Nanobody design against Campylobacter ribosome silencing factor: worked problems

The target is ribosome silencing factor from Campylobacter, and the binder is a nanobody. Residues are numbered sequentially along each chain as shown.

Target sequence: MSRNEEIIKLLDEKKAENVELISLKGSEYFVDEVIIATMISSKQSIALIEDIKELIKKHNSKVYYEECADEWSVLDLGDCLIHLMSSAYRDRYQIEKFLLEFKR

Starting nanobody: QVQLVESGGGSVQAGGSLRLSCAASGYTYSLRAMGWFRQAPGKEREGVAALLTGTGSTYYADSVKGRFTVSLDNAKNTVYLQMNSLKPEDTALYYCAASGNRAAVNLTESLYKYWGQGTQVTVSA

Backbone model:
Amino acid sequence: MSRNEEIIKLLDEKKAENVELISLKGSEYFVDEVIIATMISSKQSIALIEDIKELIKKHNSKVYYEECADEWSVLDLGDCLIHLMSSAYRDRYQIEKFLLEFKR
Amino acid sequence: QVQLVESGGGSVQAGGSLRLSCAASGYTYSLRAMGWFRQAPGKEREGVAALLTGTGSTYYADSVKGRFTVSLDNAKNTVYLQMNSLKPEDTALYYCAASGNRAAVNLTESLYKYWGQGTQVTVSA
Repeated sequence: MSRNEEIIKLLDEKKAENVELISLKGSEYFVDEVIIATMISSKQSIALIEDIKELIKKHNSKVYYEECADEWSVLDLGDCLIHLMSSAYRDRYQIEKFLLEFKR
Repeated sequence: QVQLVESGGGSVQAGGSLRLSCAASGYTYSLRAMGWFRQAPGKEREGVAALLTGTGSTYYADSVKGRFTVSLDNAKNTVYLQMNSLKPEDTALYYCAASGNRAAVNLTESLYKYWGQGTQVTVSA
């Protein structure tokens, strides 16, 4: 199971909602994949970030940049971005729509 | 600890061009994305263009593609917005913005931590 498949499984097990993986391989976007999930609370996001950091060690990966905020956290793994967002912020900023412009 | 100062705004007739500049100072080596936003009267602020400071890759709103070019002079820590074929609907207060977060190139306002005061661009018919 790949790193990103394990991350998605973890998000599902931890009751994140609307977990999506968007492949941008072959596009002009700067990462290969983007994972987006809806968080129920900021406390859930904080706990998941710690679990993700531990999980990716098994794949010889690390977090190159992290931004944690109440309604929107971002983890930059180099070749993948992970967005953990509240429902309100996910609806407001519509990151999926932006990324779909890069898909073939 | 990053300061952004815009310049180059002004008035121009439709079809004309302007070049905006944004000088960055302070801890600029931590910046990974820089870009431009604009706000027209009565409208929400919207993303215009952004770039990655590490690779120079650029990202544009659909409304400005082919007309605007964002660029970076690393030696001067200055971001430019070259605006060509200007239209009255480009009239807005233009803001320079910067972030340590590469995801900010999605033109997502809330991911930008540092903001300039804005420079007015007015395009008359």

The structures are models, and every effect on binding described here comes from a computed interface score, not from an experiment.

Design 1. Problem: The first parent is the starting nanobody. The change is aspartate in place of Gly100, in the binder's third loop (CDR3), where the glycine makes only slight contact with the target's Tyr65. Is this variant better, worse or the same as the parent for binding? Solution: Worse, by prediction, so the parent stays. Asp100 does make fuller contact with the target's Tyr65. A likely drawback is its negative charge, since the target's acidic Glu67 lies close to this part of the loop.

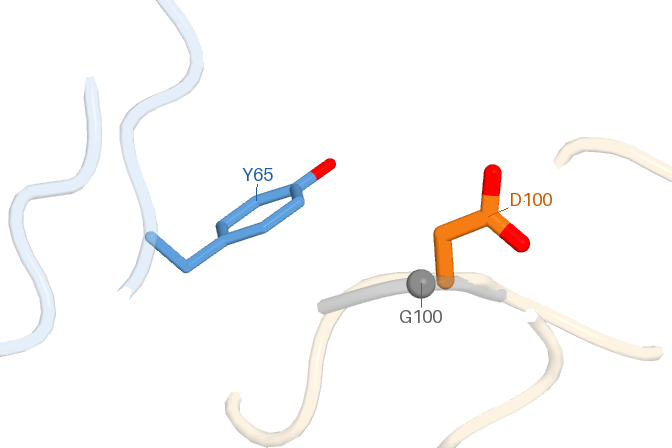
Close-up of aspartate (orange) in place of the binder's Gly100 (gray), with the target's Tyr65 in blue. The close-ups each come from a single predicted structure, whose polar contacts are dashed; the discussion ignores those that don't recur across predictions.

Design 2. Problem: Two CDR3 changes arrive together: arginine in place of Gly100 and proline in place of Ser110. The glycine has its slight contact with the target's Tyr65, and the serine only grazes the target's Trp72 and Tyr93. What is the expected binding outcome? Solution: Probably improved binding, and both changes are carried into the new parent. Arg100 now lies against the target's Tyr65, and Pro110 against its Trp72, Tyr89 and Tyr93. Elsewhere, the binder's Glu44 gains a salt bridge with the target's Arg92. The added contact plausibly helps, but the pair cannot be separated here.

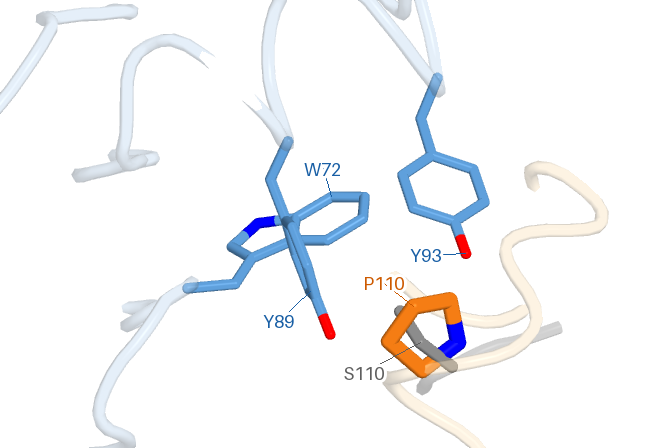
Close-up of proline in place of the binder's Ser110, with the target's Trp72, Tyr89 and Tyr93.

Design 3. Problem: The change is glycine in place of Arg102, in the middle of CDR3. The arginine rests on the target's Phe30, forms a salt bridge with its Asp76 and hydrogen-bonds to the backbone of its Gly78. Would swapping the parent for this variant improve the predicted binding? Solution: No, a large setback is predicted, and the parent keeps Arg102. The model does not place Gly102 reliably. The likely reason is simple: glycine has no side chain with which to replace the arginine's charge or its contacts.

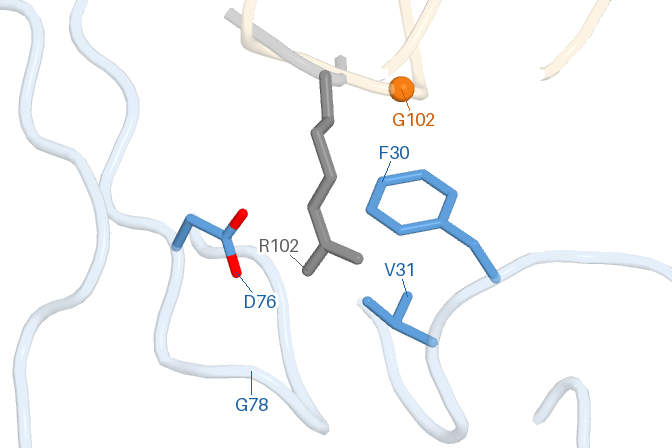
Close-up of glycine in place of the binder's Arg102, with the target's Phe30, Val31, Asp76 and Gly78.

Design 4. Problem: The change is methionine in place of Pro110, which lies against the target's Trp72, Tyr89 and Tyr93. Does it push the predicted affinity up or down? Solution: Down, the model suggests, and proline stays in the parent. Met110 touches the same three aromatic residues, so those contacts do not explain the drop. The salt bridge between the binder's Glu44 and the target's Arg92 disappears, which may be part of the cost.

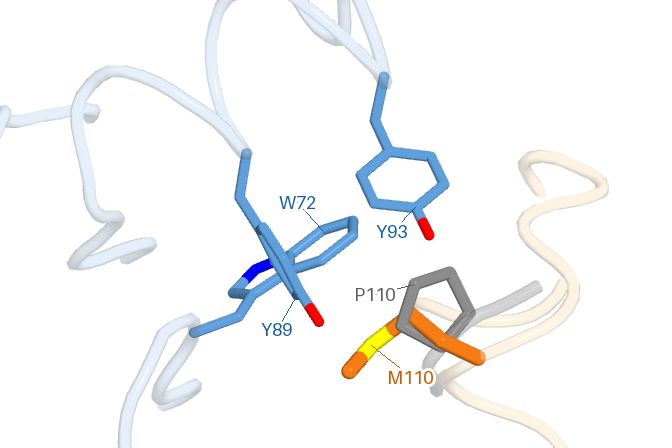
Close-up of methionine in place of the binder's Pro110, with the target's Trp72, Tyr89 and Tyr93.

Design 5. Problem: The change is threonine in place of Leu111, near the end of CDR3, where the leucine lies against the target's Trp72. Is the variant better, worse or the same as the parent? Solution: Better, by prediction, and Thr111 joins the parent. It still touches the target's Trp72, while the binder's Asn101 loses its hydrogen bond to the target's Glu67. The contacts therefore do not account for the gain. Perhaps a polar side chain simply suits this spot better than a greasy one.

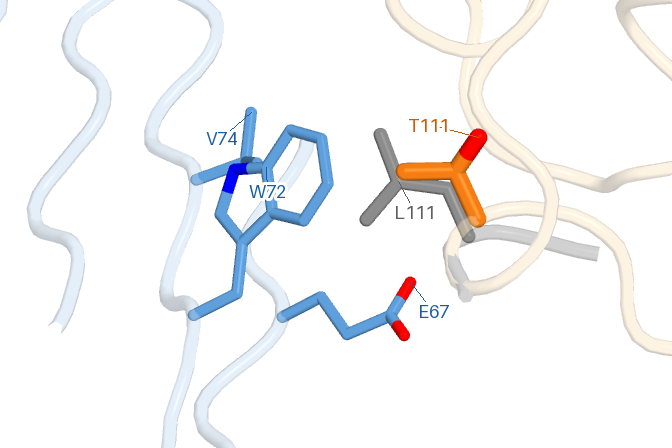
Close-up of threonine in place of the binder's Leu111, with the target's Glu67, Trp72 and Val74.

Design 6. Problem: Two CDR3 changes come together: glutamate in place of Ala103 and phenylalanine in place of Val105. The alanine sits lightly near the target's Phe30, Val74, Leu81 and His83, and the valine rests on Phe30. What is the expected binding outcome? Solution: Probably much diminished binding, so neither change is kept. Glu103 reaches the target's Trp72 and hydrogen-bonds to its His83, and Phe105 touches its Tyr29 and Phe30. Yet the binder's Glu44 loses its salt bridge with the target's Arg92, and the binder's Tyr59 its contact with the target's Tyr29. The extra bulk may disturb the fit, though which change matters more is unknown.

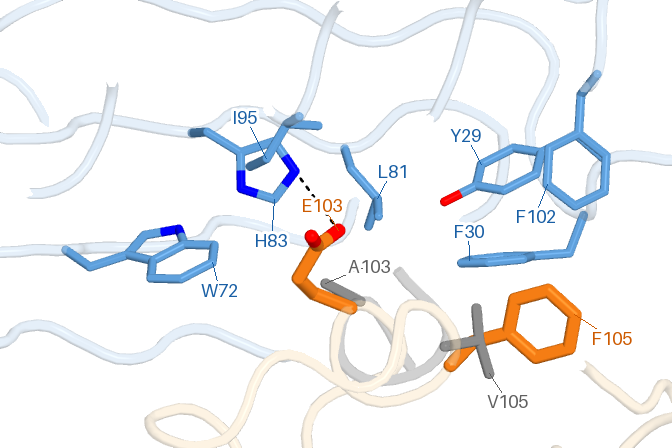
Close-up of glutamate in place of the binder's Ala103 and phenylalanine in place of its Val105, with the target's Tyr29, Phe30, Trp72, Leu81, His83, Ile95 and Phe102.

Design 7. Problem: The changes are methionine in place of Glu109 and tyrosine in place of Lys113, both late in CDR3. The glutamate just meets the target's Tyr93, while the lysine forms a salt bridge with its Glu67. Would swapping the parent for this variant improve the predicted binding? Solution: No, a large setback is expected, and the parent is unchanged. Neither new side chain is placed with confidence. Tyrosine lacks the positive charge that pairs with the target's Glu67, a plausible source of loss, but the methionine may contribute too.

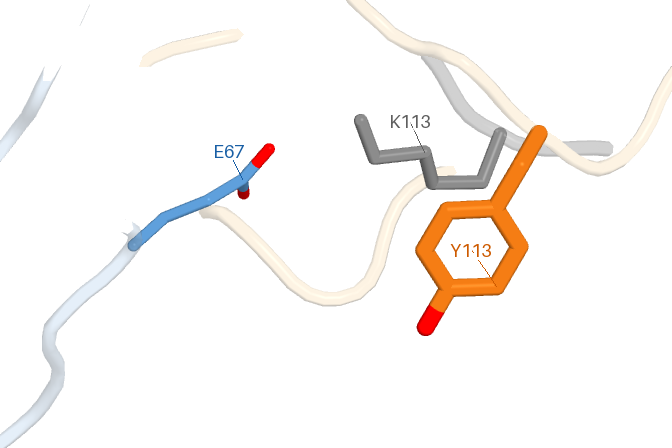
Close-up of tyrosine in place of the binder's Lys113, laid onto the earlier design's pose, with the target's Glu67.

Design 8. Problem: The change is leucine in place of Asn106, in CDR3. The asparagine hydrogen-bonds to the target's Tyr29 and rests against its Phe98. Does leucine push the predicted affinity up or down? Solution: Down, and by a large margin in the model, so Asn106 stays. Leu106 touches more of the target, namely Tyr29, Ile95, Phe98 and Leu99. Its side chain cannot hydrogen-bond, however, and the added greasy contact seemingly does not make up for that.

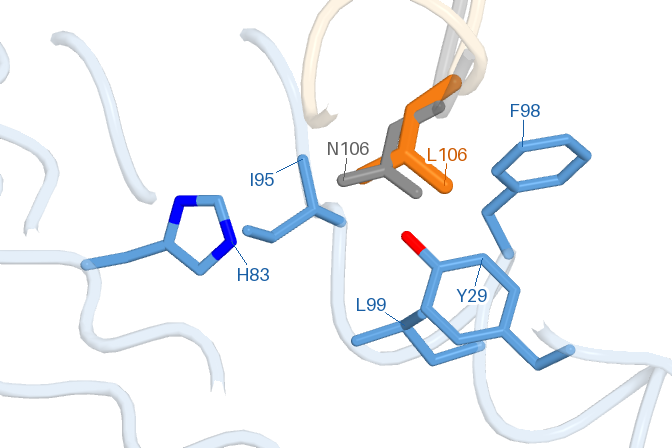
Close-up of leucine in place of the binder's Asn106, with the target's Tyr29, His83, Ile95, Phe98 and Leu99.

Design 9. Problem: The change is tryptophan in place of Leu107, the CDR3 residue that lies against the target's Phe98. Is the variant better, worse or the same as the parent? Solution: Much worse, by prediction, and leucine remains. Trp107 still touches the target's Phe98, but its neighbors shift. The binder's Ala103, Glu109 and Thr111 gain contacts with the target's Leu81, Tyr93 and Glu67 in turn, while Thr108 loses Tyr93 and Pro110 loses both Tyr89 and Tyr93. Tryptophan is probably too large to fit without disturbing the loop.

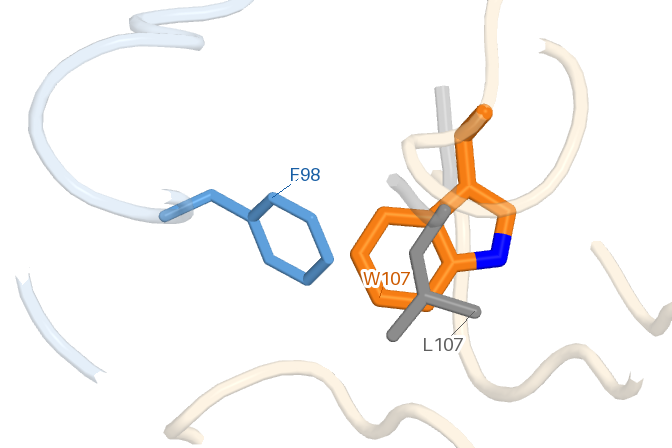
Close-up of tryptophan in place of the binder's Leu107, with the target's Phe98.

Design 10. Problem: The change is tyrosine in place of Pro110, which touches the target's Trp72, Tyr89 and Tyr93. What is the expected binding outcome? Solution: Probably strongly diminished binding, so the parent keeps its proline. Tyr110 holds all three contacts and adds the target's Ala69. Contacts alone do not explain the result; the larger side chain may carry a cost that they do not show.

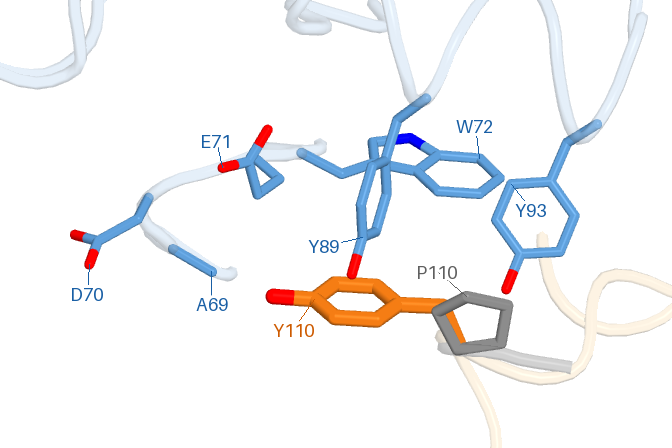
Close-up of tyrosine in place of the binder's Pro110, with the target's Ala69, Asp70, Glu71, Trp72, Tyr89 and Tyr93.

Design 11. Problem: The change is leucine in place of Thr108, in CDR3, where the threonine touches the target's Trp72 and Tyr93. Would swapping the parent for this variant improve the predicted binding? Solution: No, the model shows a large setback, and Thr108 stays. Leu108 keeps the target's Tyr93 and gains its Ile95, but loses its Trp72. That lost contact, along with the lost polar group, may explain the drop.

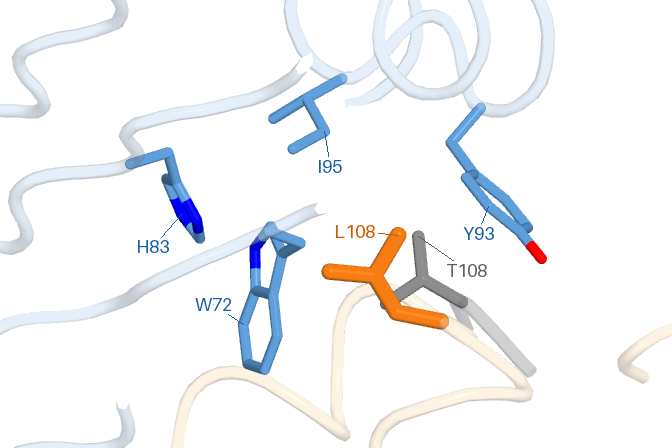
Close-up of leucine in place of the binder's Thr108, with the target's Trp72, His83, Tyr93 and Ile95.

Design 12. Problem: The change is arginine in place of Lys113, which forms a salt bridge with the target's Glu67. Does it push the predicted affinity up or down? Solution: Neither direction, it seems from the model, and the parent keeps its lysine. Arg113 forms the same salt bridge with the target's Glu67. Both side chains are positively charged, which probably explains why they are interchangeable here.

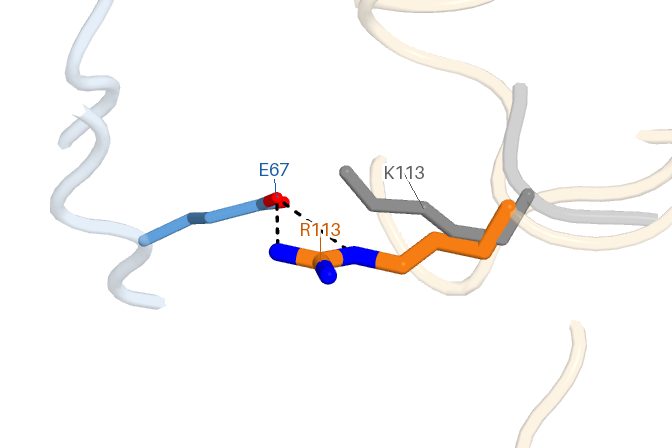
Close-up of arginine in place of the binder's Lys113, with the target's Glu67.

Design 13. Problem: Two changes come together: lysine in place of Arg100, which lies against the target's Tyr65, and glycine in place of Arg102, which contacts Phe30, pairs with Asp76 and hydrogen-bonds to the backbone of Gly78. Is the variant better, worse or the same as the parent? Solution: Much worse, by prediction, and both arginines stay. Neither new residue has a reliable placement. Losing the charge at 102 is the likelier cause, since that change alone scores far worse in an earlier parent. What lysine does at 100 remains unclear.

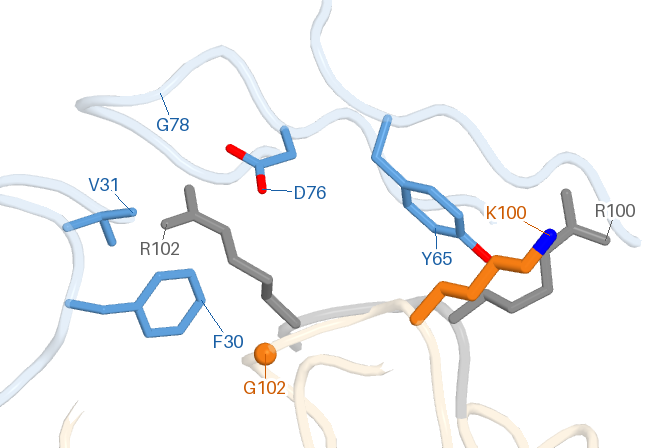
Close-up of glycine in place of the binder's Arg102 and lysine in place of its Arg100, with the target's Phe30, Val31, Tyr65, Asp76 and Gly78.

Design 14. Problem: The change is asparagine in place of Thr111, which lies against the target's Trp72. What is the expected binding outcome? Solution: Probably improved binding, and Asn111 enters the parent. It touches the target's Trp72 just as threonine does, so the listed contacts do not explain the gain. Asparagine is again polar, which fits the idea that this spot tolerates polarity well.

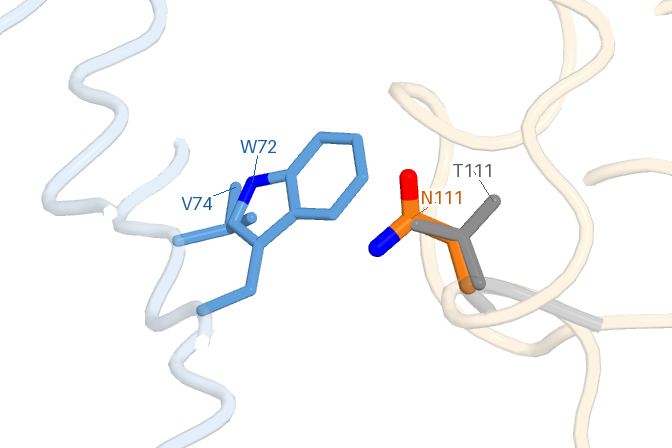
Close-up of asparagine in place of the binder's Thr111, with the target's Trp72 and Val74.

Design 15. Problem: The changes are valine in place of Asn106, which hydrogen-bonds to the target's Tyr29 and touches its Phe98, and tyrosine in place of Pro110, which touches its Trp72, Tyr89 and Tyr93. Would swapping the parent for this variant improve the predicted binding? Solution: No, a large setback is predicted, and neither change is kept. Val106 touches the target's Ile95 and Phe98, Tyr110 loses its Tyr93, and the binder's Val105 gains its Tyr29. Valine's side chain cannot hydrogen-bond, a probable part of the loss, but the two effects are not separated.

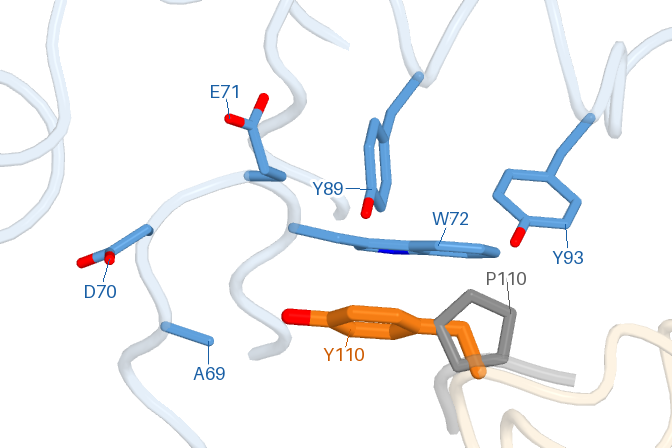
Close-up of tyrosine in place of the binder's Pro110, with the target's Ala69, Asp70, Glu71, Trp72, Tyr89 and Tyr93.

Design 16. Problem: The change is lysine in place of Ala103, the small CDR3 residue lightly placed near the target's Phe30, Val74, Leu81 and His83. Does it push the predicted affinity up or down? Solution: Down, and steeply, according to the model, so alanine stays. Lys103 has no dependable placement. A long, charged side chain probably fits poorly in these mostly greasy surroundings.

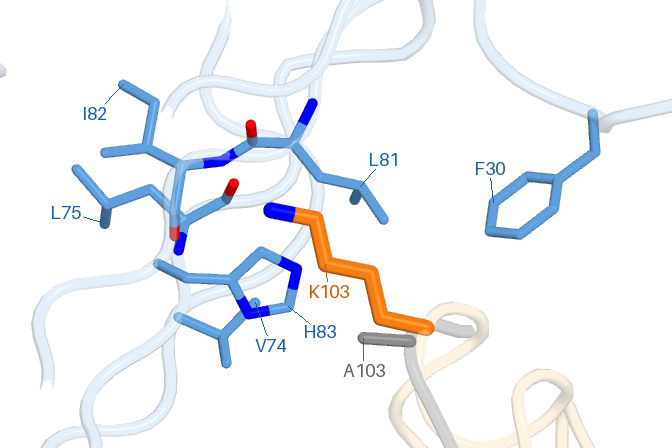
Close-up of lysine in place of the binder's Ala103, laid onto the earlier design's pose, with the target's Phe30, Val74, Leu75, Leu81, Ile82 and His83.

The best design overall is the last parent, the one that gains Asn111. It differs from the starting nanobody by Arg100, Pro110 and Asn111, and its predicted binding is far better.

Final nanobody: QVQLVESGGGSVQAGGSLRLSCAASGYTYSLRAMGWFRQAPGKEREGVAALLTGTGSTYYADSVKGRFTVSLDNAKNTVYLQMNSLKPEDTALYYCAASRNRAAVNLTEPNYKYWGQGTQVTVSA

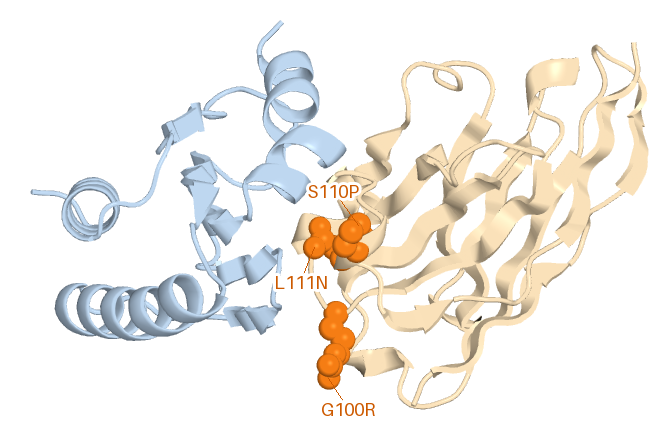
The whole final complex, with the target in pale blue, the binder in pale orange and the side chains that differ from the start as orange spheres.

What this target wants from a binder, as far as the predictions go, is a third loop that combines well-placed charge and polarity with compact side chains. At 102 they favor arginine, which pairs with the target's Asp76 and reaches Phe30 and Gly78; glycine there goes with a large loss both times. At 113 they favor a positive charge facing the target's Glu67, with lysine and arginine about equal. At 100 aspartate looks unfavorable, while arginine's benefit is seen only alongside Pro110.

At 106 the predictions favor asparagine, which can hydrogen-bond to the target's Tyr29, over greasy leucine, and valine fails too, though alongside another change. Threonine suits 108 better than leucine does. At 110, beside the target's Trp72, Tyr89 and Tyr93, proline outscores methionine and tyrosine. At 111, against Trp72, asparagine outscores threonine, and threonine outscores leucine.

Size deserves care. Leucine at 107 is favored over tryptophan, and alanine at 103 over lysine; glutamate at 103 also does badly, but only together with a change at 105. The binder's Leu52 and Tyr59 touch the target's Phe30, Tyr29 and Phe102 and are never varied, so their importance is untested. The broad caution is that more contact is not the same as better predicted binding: several bulkier or greasier side chains touch more of the target and still score far worse.